The target was the bacterial endoribonuclease YbeY.

Target sequence: MITVKKLAKTPLPAIPLQPIAEAVFGSNYELSLVICGDKLSRQLNRAWRGKDRPANVLSFPLDKTMGEIFINARRIKSEAKKLNQTARARYLHLFIHGLLHLKGLDHGSRMDKQEQQLLAKWSNEKYHYRTRYRDGGDSRSRR

Starting nanobody, with residues numbered sequentially along the chain: QVQLVESGGGLVQPGRSLRLSCAASGYTIEYFYMAWYRQAPGKQRELVASIRLVGPPRYADSVKGRFTISRDNGKNTVYLQMNSLKPEDTAVYYCNVISRAYWGQGTQVTVSS

Here is the predicted structure of the unmutated complex.
């Protein structure tokens, strides 16, 4: 089950949040998605990762069946422009990336493969380019 | 800069009530997942209750119907109302603001018959 809170005014295109989350976690996972801006994202990134800058997505596993994702709507907009993508494609990518980090995947071939499979299934646009790692884009506890 | 201060613990008889407080500073708690955990001697910490920005609070089965988690965003404080206390509720209670990485000092609750 996914609960969404939109704190930022920046409009975002619709993506199929619930079906994607269910594809990754099944029906017994409680996911909170917060759409925020730079200020909250920077605050979280500083507090959690010691980095005093906004992130594009931050994931916080809370227990085996609960997690939170914070997605920065301003970063979606700016990154979509830089990568010559639609905002929908970028939003979808960041959401999927955040889910896989909640599941405990680290950057590597296993994560890249699952990410590409999910993007192919849920995207209306072809996404052939594999983005290299963005170290500042994720926040996962090593626990 | 994030600090969490738990208070309101004490020694009480079974069947009585306590209200725990978790005062947060350095952060505005309104937008965060907040939780109460407890740890009895020799046991691991366990989730007791959690409250999210959106959606219903969640409780461990052992405390459902007896405990209520709430927040006051104006005071930047999370509460745990504990009713019908049992000796099994004896533990140090901790609040948590972001994952298990931020913990207060804890407040002792002792329920003694």

All structures and effects described here came from comparing computed models, and none was measured.

The first mutant was Y33R+R58N. The binder's Tyr33, in CDR1, had packed against target Leu62, Met66 and Glu68, while Arg58, in CDR2, had lain against target Met66, hydrogen-bonded to Thr65 and formed a salt bridge with Glu30. Following these changes, the complex was predicted to be less stable, and the starting design remained the parent. No reliable pose emerged, perhaps because nonpolar packing and an ion pair were given up together.

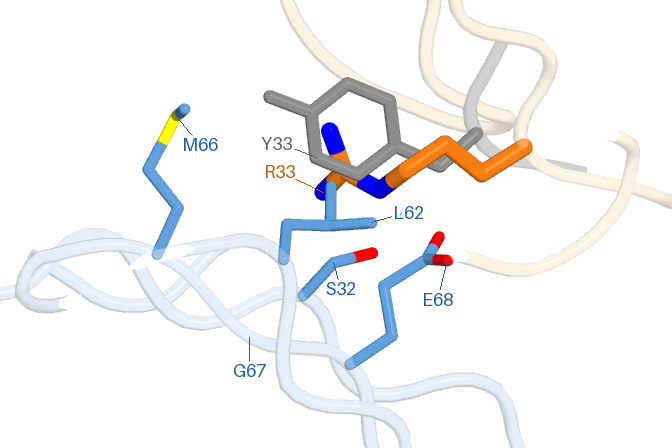
Y33R near target Leu62, Met66 and Glu68, with the old side chain in gray, the new one in orange and target residues in blue. The close-ups each come from a single predicted structure, whose polar contacts are dashed; a bond that most other predictions lack is treated as absent in the text.

Y31Q+R52A+Y102R involved all three CDRs. Tyr31 had rested on target Leu7 and Leu40, Arg52 had grazed target residues Glu30 to Ser32, and Tyr102 had hydrogen-bonded to the backbone of target Ala47. Predicted affinity fell below the parent's, and the mutant was dropped. Its placement was uncertain, although glutamine would plausibly cover two leucines less well than an aromatic ring.

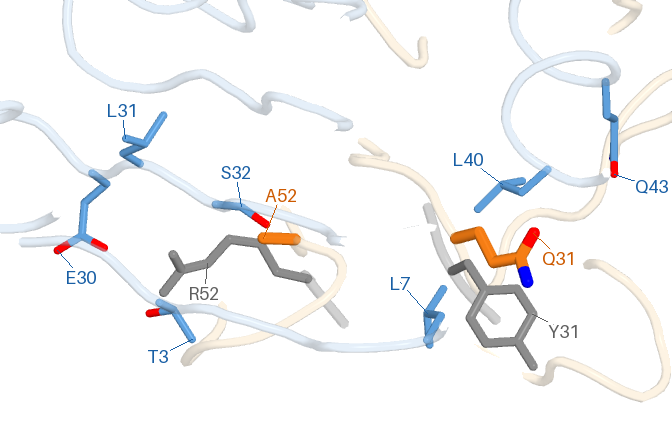
Y31Q and R52A with target Leu7, Glu30, Ser32 and Leu40.

T28D+M34K altered CDR1, where Thr28 had brushed target Gln43 and Met34 had made no lasting contact. This mutant was predicted to be far better able to bind, and it became the parent. Neither new side chain touched the target consistently. Elsewhere, the binder's Tyr27 and Val54 gained packing on target Arg46 and Ser32, respectively, and its Arg100 lost a hydrogen bond to the backbone of target Leu62. The benefit may have come indirectly, through repositioned loops.

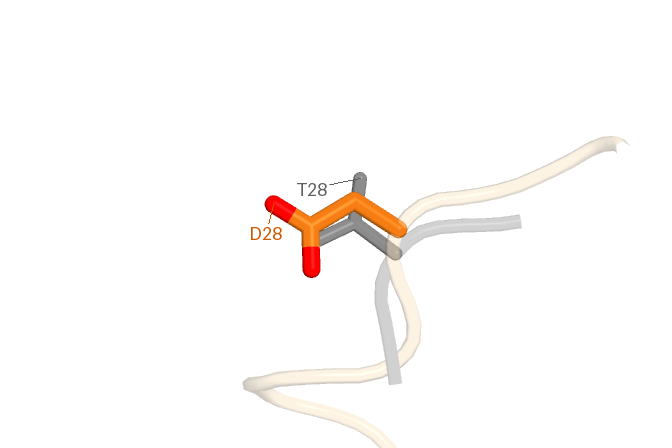
T28D, with the old binder laid onto the new pose and no target residue near enough to be drawn.

I98W+S99Y lay in CDR3. Ile98 had packed on target Ala47, Trp48 and Phe60, and Ser99 had hydrogen-bonded to the backbone of target Pro61. Modelled binding deteriorated, so the parent was kept. Trp98 additionally reached target Leu44, while Tyr99 retained the hydrogen bond and leaned on target Pro61 and Leu62. Wider contact did not explain the loss, though two large rings may have strained the fit.

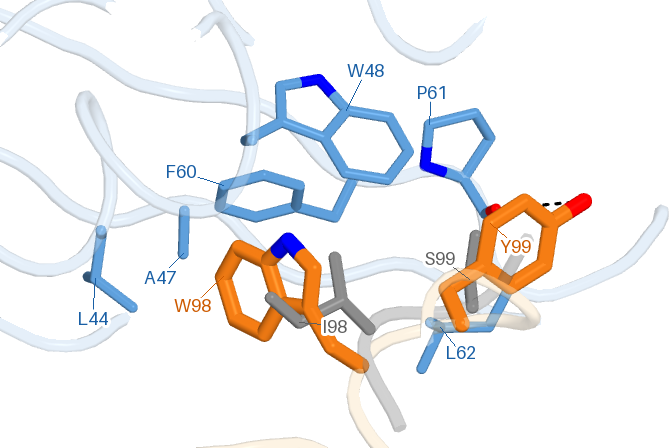
I98W and S99Y among target Leu44, Trp48, Phe60, Pro61 and Leu62.

Y27W+S99G replaced Tyr27, which lay against target Arg46, and again Ser99, the partner of target Pro61. The mutant roughly matched the parent in predicted binding and was not adopted. Trp27 settled on target Ala47 instead, and Gly99 made no persistent contact, suggesting that the serine's hydrogen bond was dispensable.

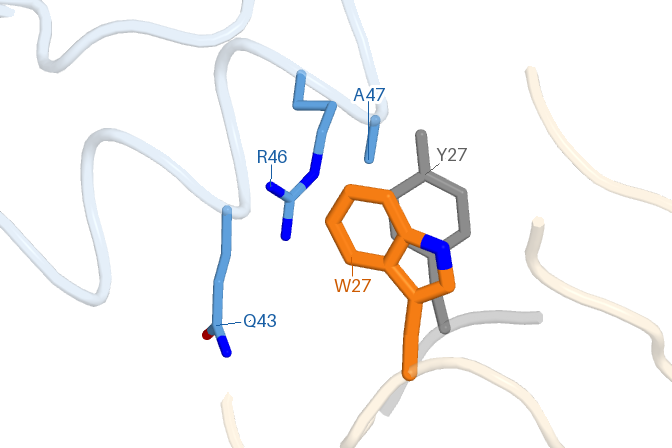
Y27W beside target Gln43, Arg46 and Ala47.

I98T+S99K returned to the CDR3 pair that met target Ala47, Trp48, Phe60 and the Pro61 backbone. Engagement was expected to weaken, and the parent stood. Lys99 packed on target Leu62 and hydrogen-bonded to its backbone, but Thr98 only skimmed target Trp48. A small polar residue probably left this aromatic patch poorly covered.

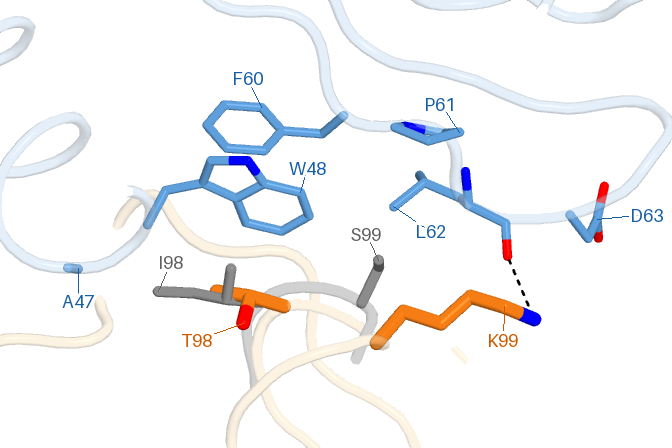
I98T and S99K with target Trp48, Phe60, Pro61 and Leu62.

In Y33M+I98F+R100F, the outgoing Tyr33 had touched target Leu62, Ile98 had covered target Ala47, Trp48 and Phe60, and Arg100 had lacked a steady partner. The modelled complex was much less stable, and the changes were discarded. Without a trustworthy pose the cause remained open, although this was another setback involving a ring at position 98.

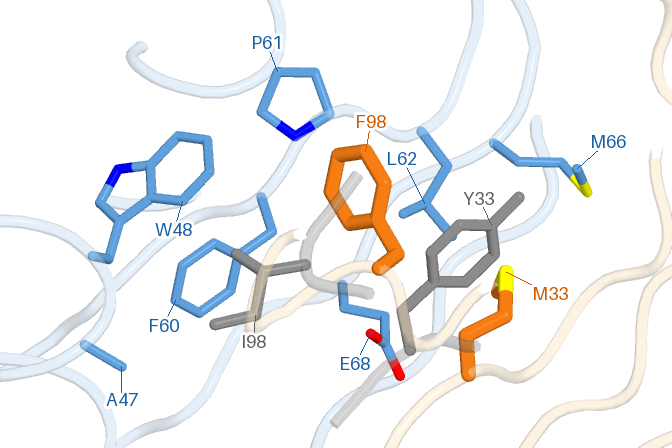
Y33M and I98F near target Trp48, Phe60, Leu62 and Met66.

Y33W+L53A+G55R combined another change to Tyr33, still on target Leu62, with two in CDR2. Leu53 had packed on target Val34 and hydrogen-bonded through its backbone to target Glu68, whereas Gly55 had held no contact. Predicted affinity diminished sharply, leaving the parent in place. The binder could not be placed with confidence. Crowding by tryptophan or arginine was possible, but no change was tested separately.

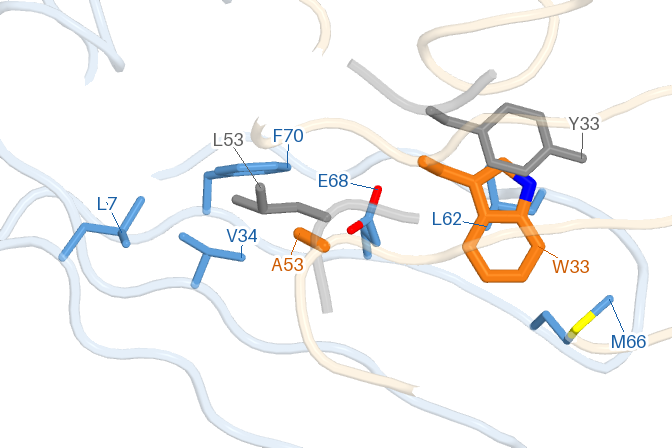
Y33W and L53A with target Val34, Leu62, Glu68 and Phe70.

L53V+R58Y changed Leu53, which met target Val34 and Glu68, and Arg58, which paired with target Glu30 and packed on Met66. The mutant was predicted to be better able to bind and became the parent. Val53 kept the leucine's contacts and added target Phe70, while the neighboring Val54 gained target Val4. Tyr58 stayed on Met66 without the salt bridge. Valine's branched shape may have suited the target's strands, and a charge at position 58 appeared unnecessary.

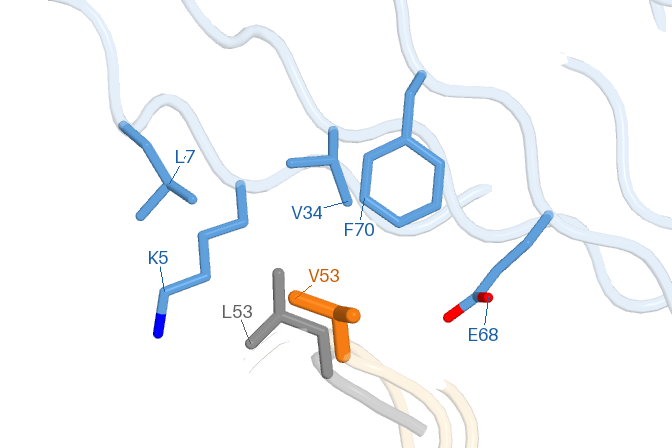
L53V against target Val34, Glu68 and Phe70.

S50L+R52Y+R100H replaced Ser50, at the fringe of target Met66, Arg100, without a regular contact, and Arg52. The latter by now formed a salt bridge with target Glu30, hydrogen-bonded to Ser32 and packed on Ser32, Leu62, Met66 and Glu68. Computed binding deteriorated greatly, and the parent was retained. No dependable pose was found. Losing arginine was the likeliest cause, since tyrosine could not reproduce its charge pairing, but the other changes may have contributed.

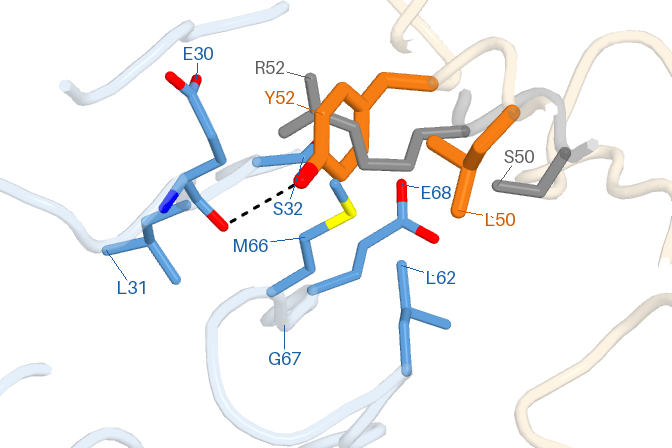
S50L and R52Y near target Glu30, Ser32, Leu62, Met66 and Glu68.

D28Q changed only Asp28, which had no steady contact with the target. It performed about as well as the parent in predicted binding and was not carried forward. Gln28 likewise found no partner, so the negative charge introduced earlier seemed inessential.

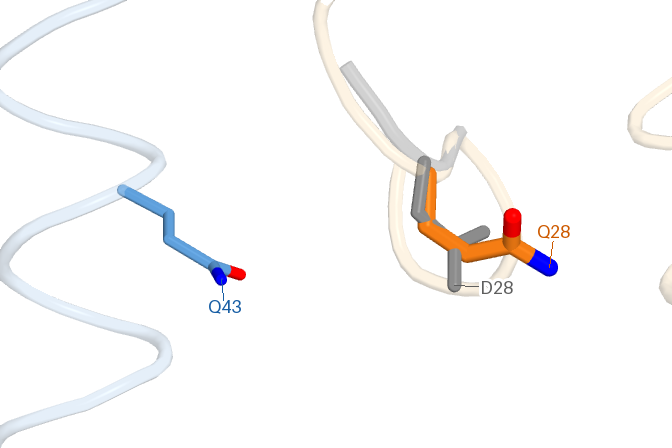
D28Q near target Gln43.

In V53A+P56Y+A101V, the original Val53 had touched target Val34, Phe70 and Glu68, Pro56 had made no stable contact, and Ala101 had rested on target Trp48. Engagement was expected to remain steady, and the parent was unchanged. Ala53 lost Val34 but kept Phe70 and the backbone bond to Glu68. Tyr56 stayed free, and Val101 barely reached target Ala47 and Trp48. New packing by the binder's Phe32 and Ile98 on Ala47 may have helped offset the losses.

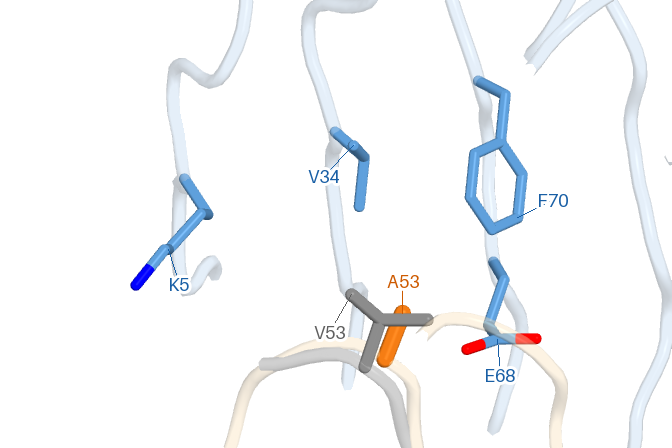
V53A with target Val34, Glu68 and Phe70.

I98L exchanged Ile98, then packed on target Trp48 and Phe60, for its isomer. Following this change, the complex was predicted to be more stable, and the mutant became the parent. Leu98 covered both rings and also target Ala47. The binder's Phe32 gained Ala47 too, and its Ser99 gained Trp48. Moving the branch one carbon outward probably improved the fit without the bulk of a ring.

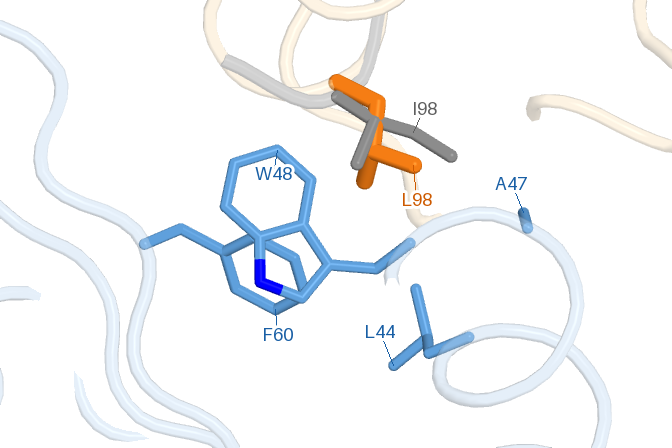
I98L among target Leu44, Ala47, Trp48 and Phe60.

D28E+F32M+Y33L altered the uncontacted Asp28 along with Phe32, which packed on target Leu44 and Ala47, and Tyr33, which packed on target Leu62. Predicted affinity declined, and the mutant was set aside. Glu28 remained free and Leu33 kept Leu62, but Met32 scarcely touched its helical partners. The binder's Arg52 also lost Leu62, though some packing appeared elsewhere. Flexible methionine may have covered the helix less well than a flat ring.

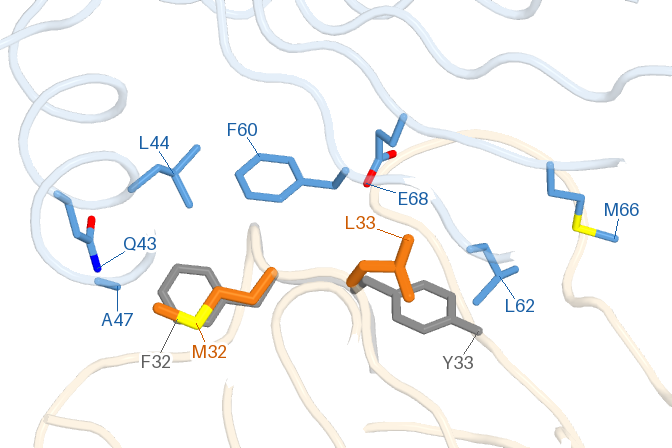
F32M and Y33L near target Leu44, Ala47 and Leu62.

F32W+P56S+S99P changed Phe32, on target Leu44 and Ala47, the uncontacted Pro56, and Ser99, which lay on target Trp48 and Phe60 and bonded to the Pro61 backbone. The mutant was predicted to be better able to bind and became the parent. Trp32 kept the phenylalanine's partners and added packing and a hydrogen bond to target Gln43, while Ser56 stayed free. Pro99 packed on target Trp48, Phe60 and Leu62, and the binder's Arg100 took over the bond to Pro61. A larger ring bearing a hydrogen-bond donor and a stiffer CDR3 could each have helped.

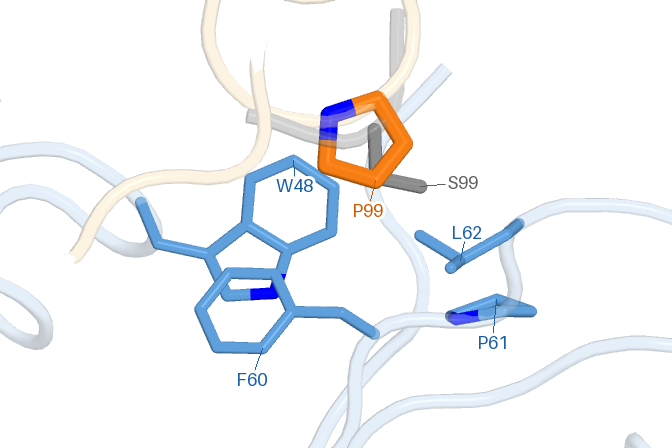
S99P against target Trp48, Phe60, Pro61 and Leu62.

Y27S shortened Tyr27, which packed on target Gln43 and Ala47 and hydrogen-bonded to Arg46. Modelled binding remained comparable, and the parent was kept. Ser27 made no lasting contact, suggesting that the tyrosine's interactions contributed little overall.

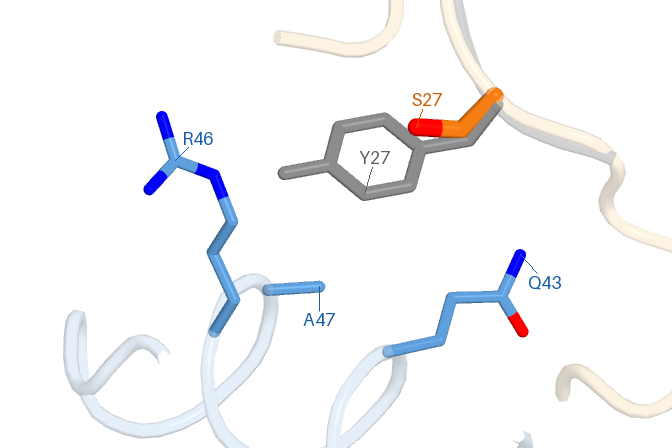
Y27S beside target Gln43, Arg46 and Ala47.

The best design therefore carried T28D+F32W+M34K+L53V+P56S+R58Y+I98L+S99P. It had a confidently modelled interface and was predicted to bind far better than the starting nanobody.

Final sequence: QVQLVESGGGLVQPGRSLRLSCAASGYDIEYWYKAWYRQAPGKQRELVASIRVVGSPYYADSVKGRFTISRDNGKNTVYLQMNSLKPEDTAVYYCNVLPRAYWGQGTQVTVSS

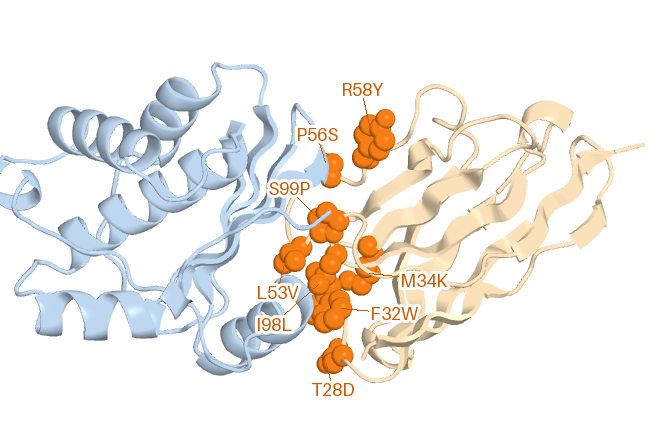
The final complex, with the target in pale blue, the binder in pale orange and side chains that differ from the start as orange spheres.

The predictions favored nonpolar coverage of the target's helix and adjoining strands. The clearest preference was for leucine at binder position 98, against target Ala47, Trp48 and Phe60. The best design paired this with proline at 99 and with tryptophan at 32, on target Gln43, Leu44 and Ala47. On the strands, it placed valine at 53 near target Val34 and Phe70, with a backbone bond to Glu68, and tyrosine at 58 on target Met66, while Arg52 supplied the salt bridge to target Glu30. Binder positions 27, 28 and 56 appeared tolerant. Lys34 arrived with the largest gain and seemed worth keeping, though its role was unexplained.

The models disfavored mutants with an aromatic or small polar residue at 98, methionine at 32, or any tested replacement of Tyr31, Tyr33 or Arg52. Because each of these came with other changes, they were grounds for caution rather than individually established penalties.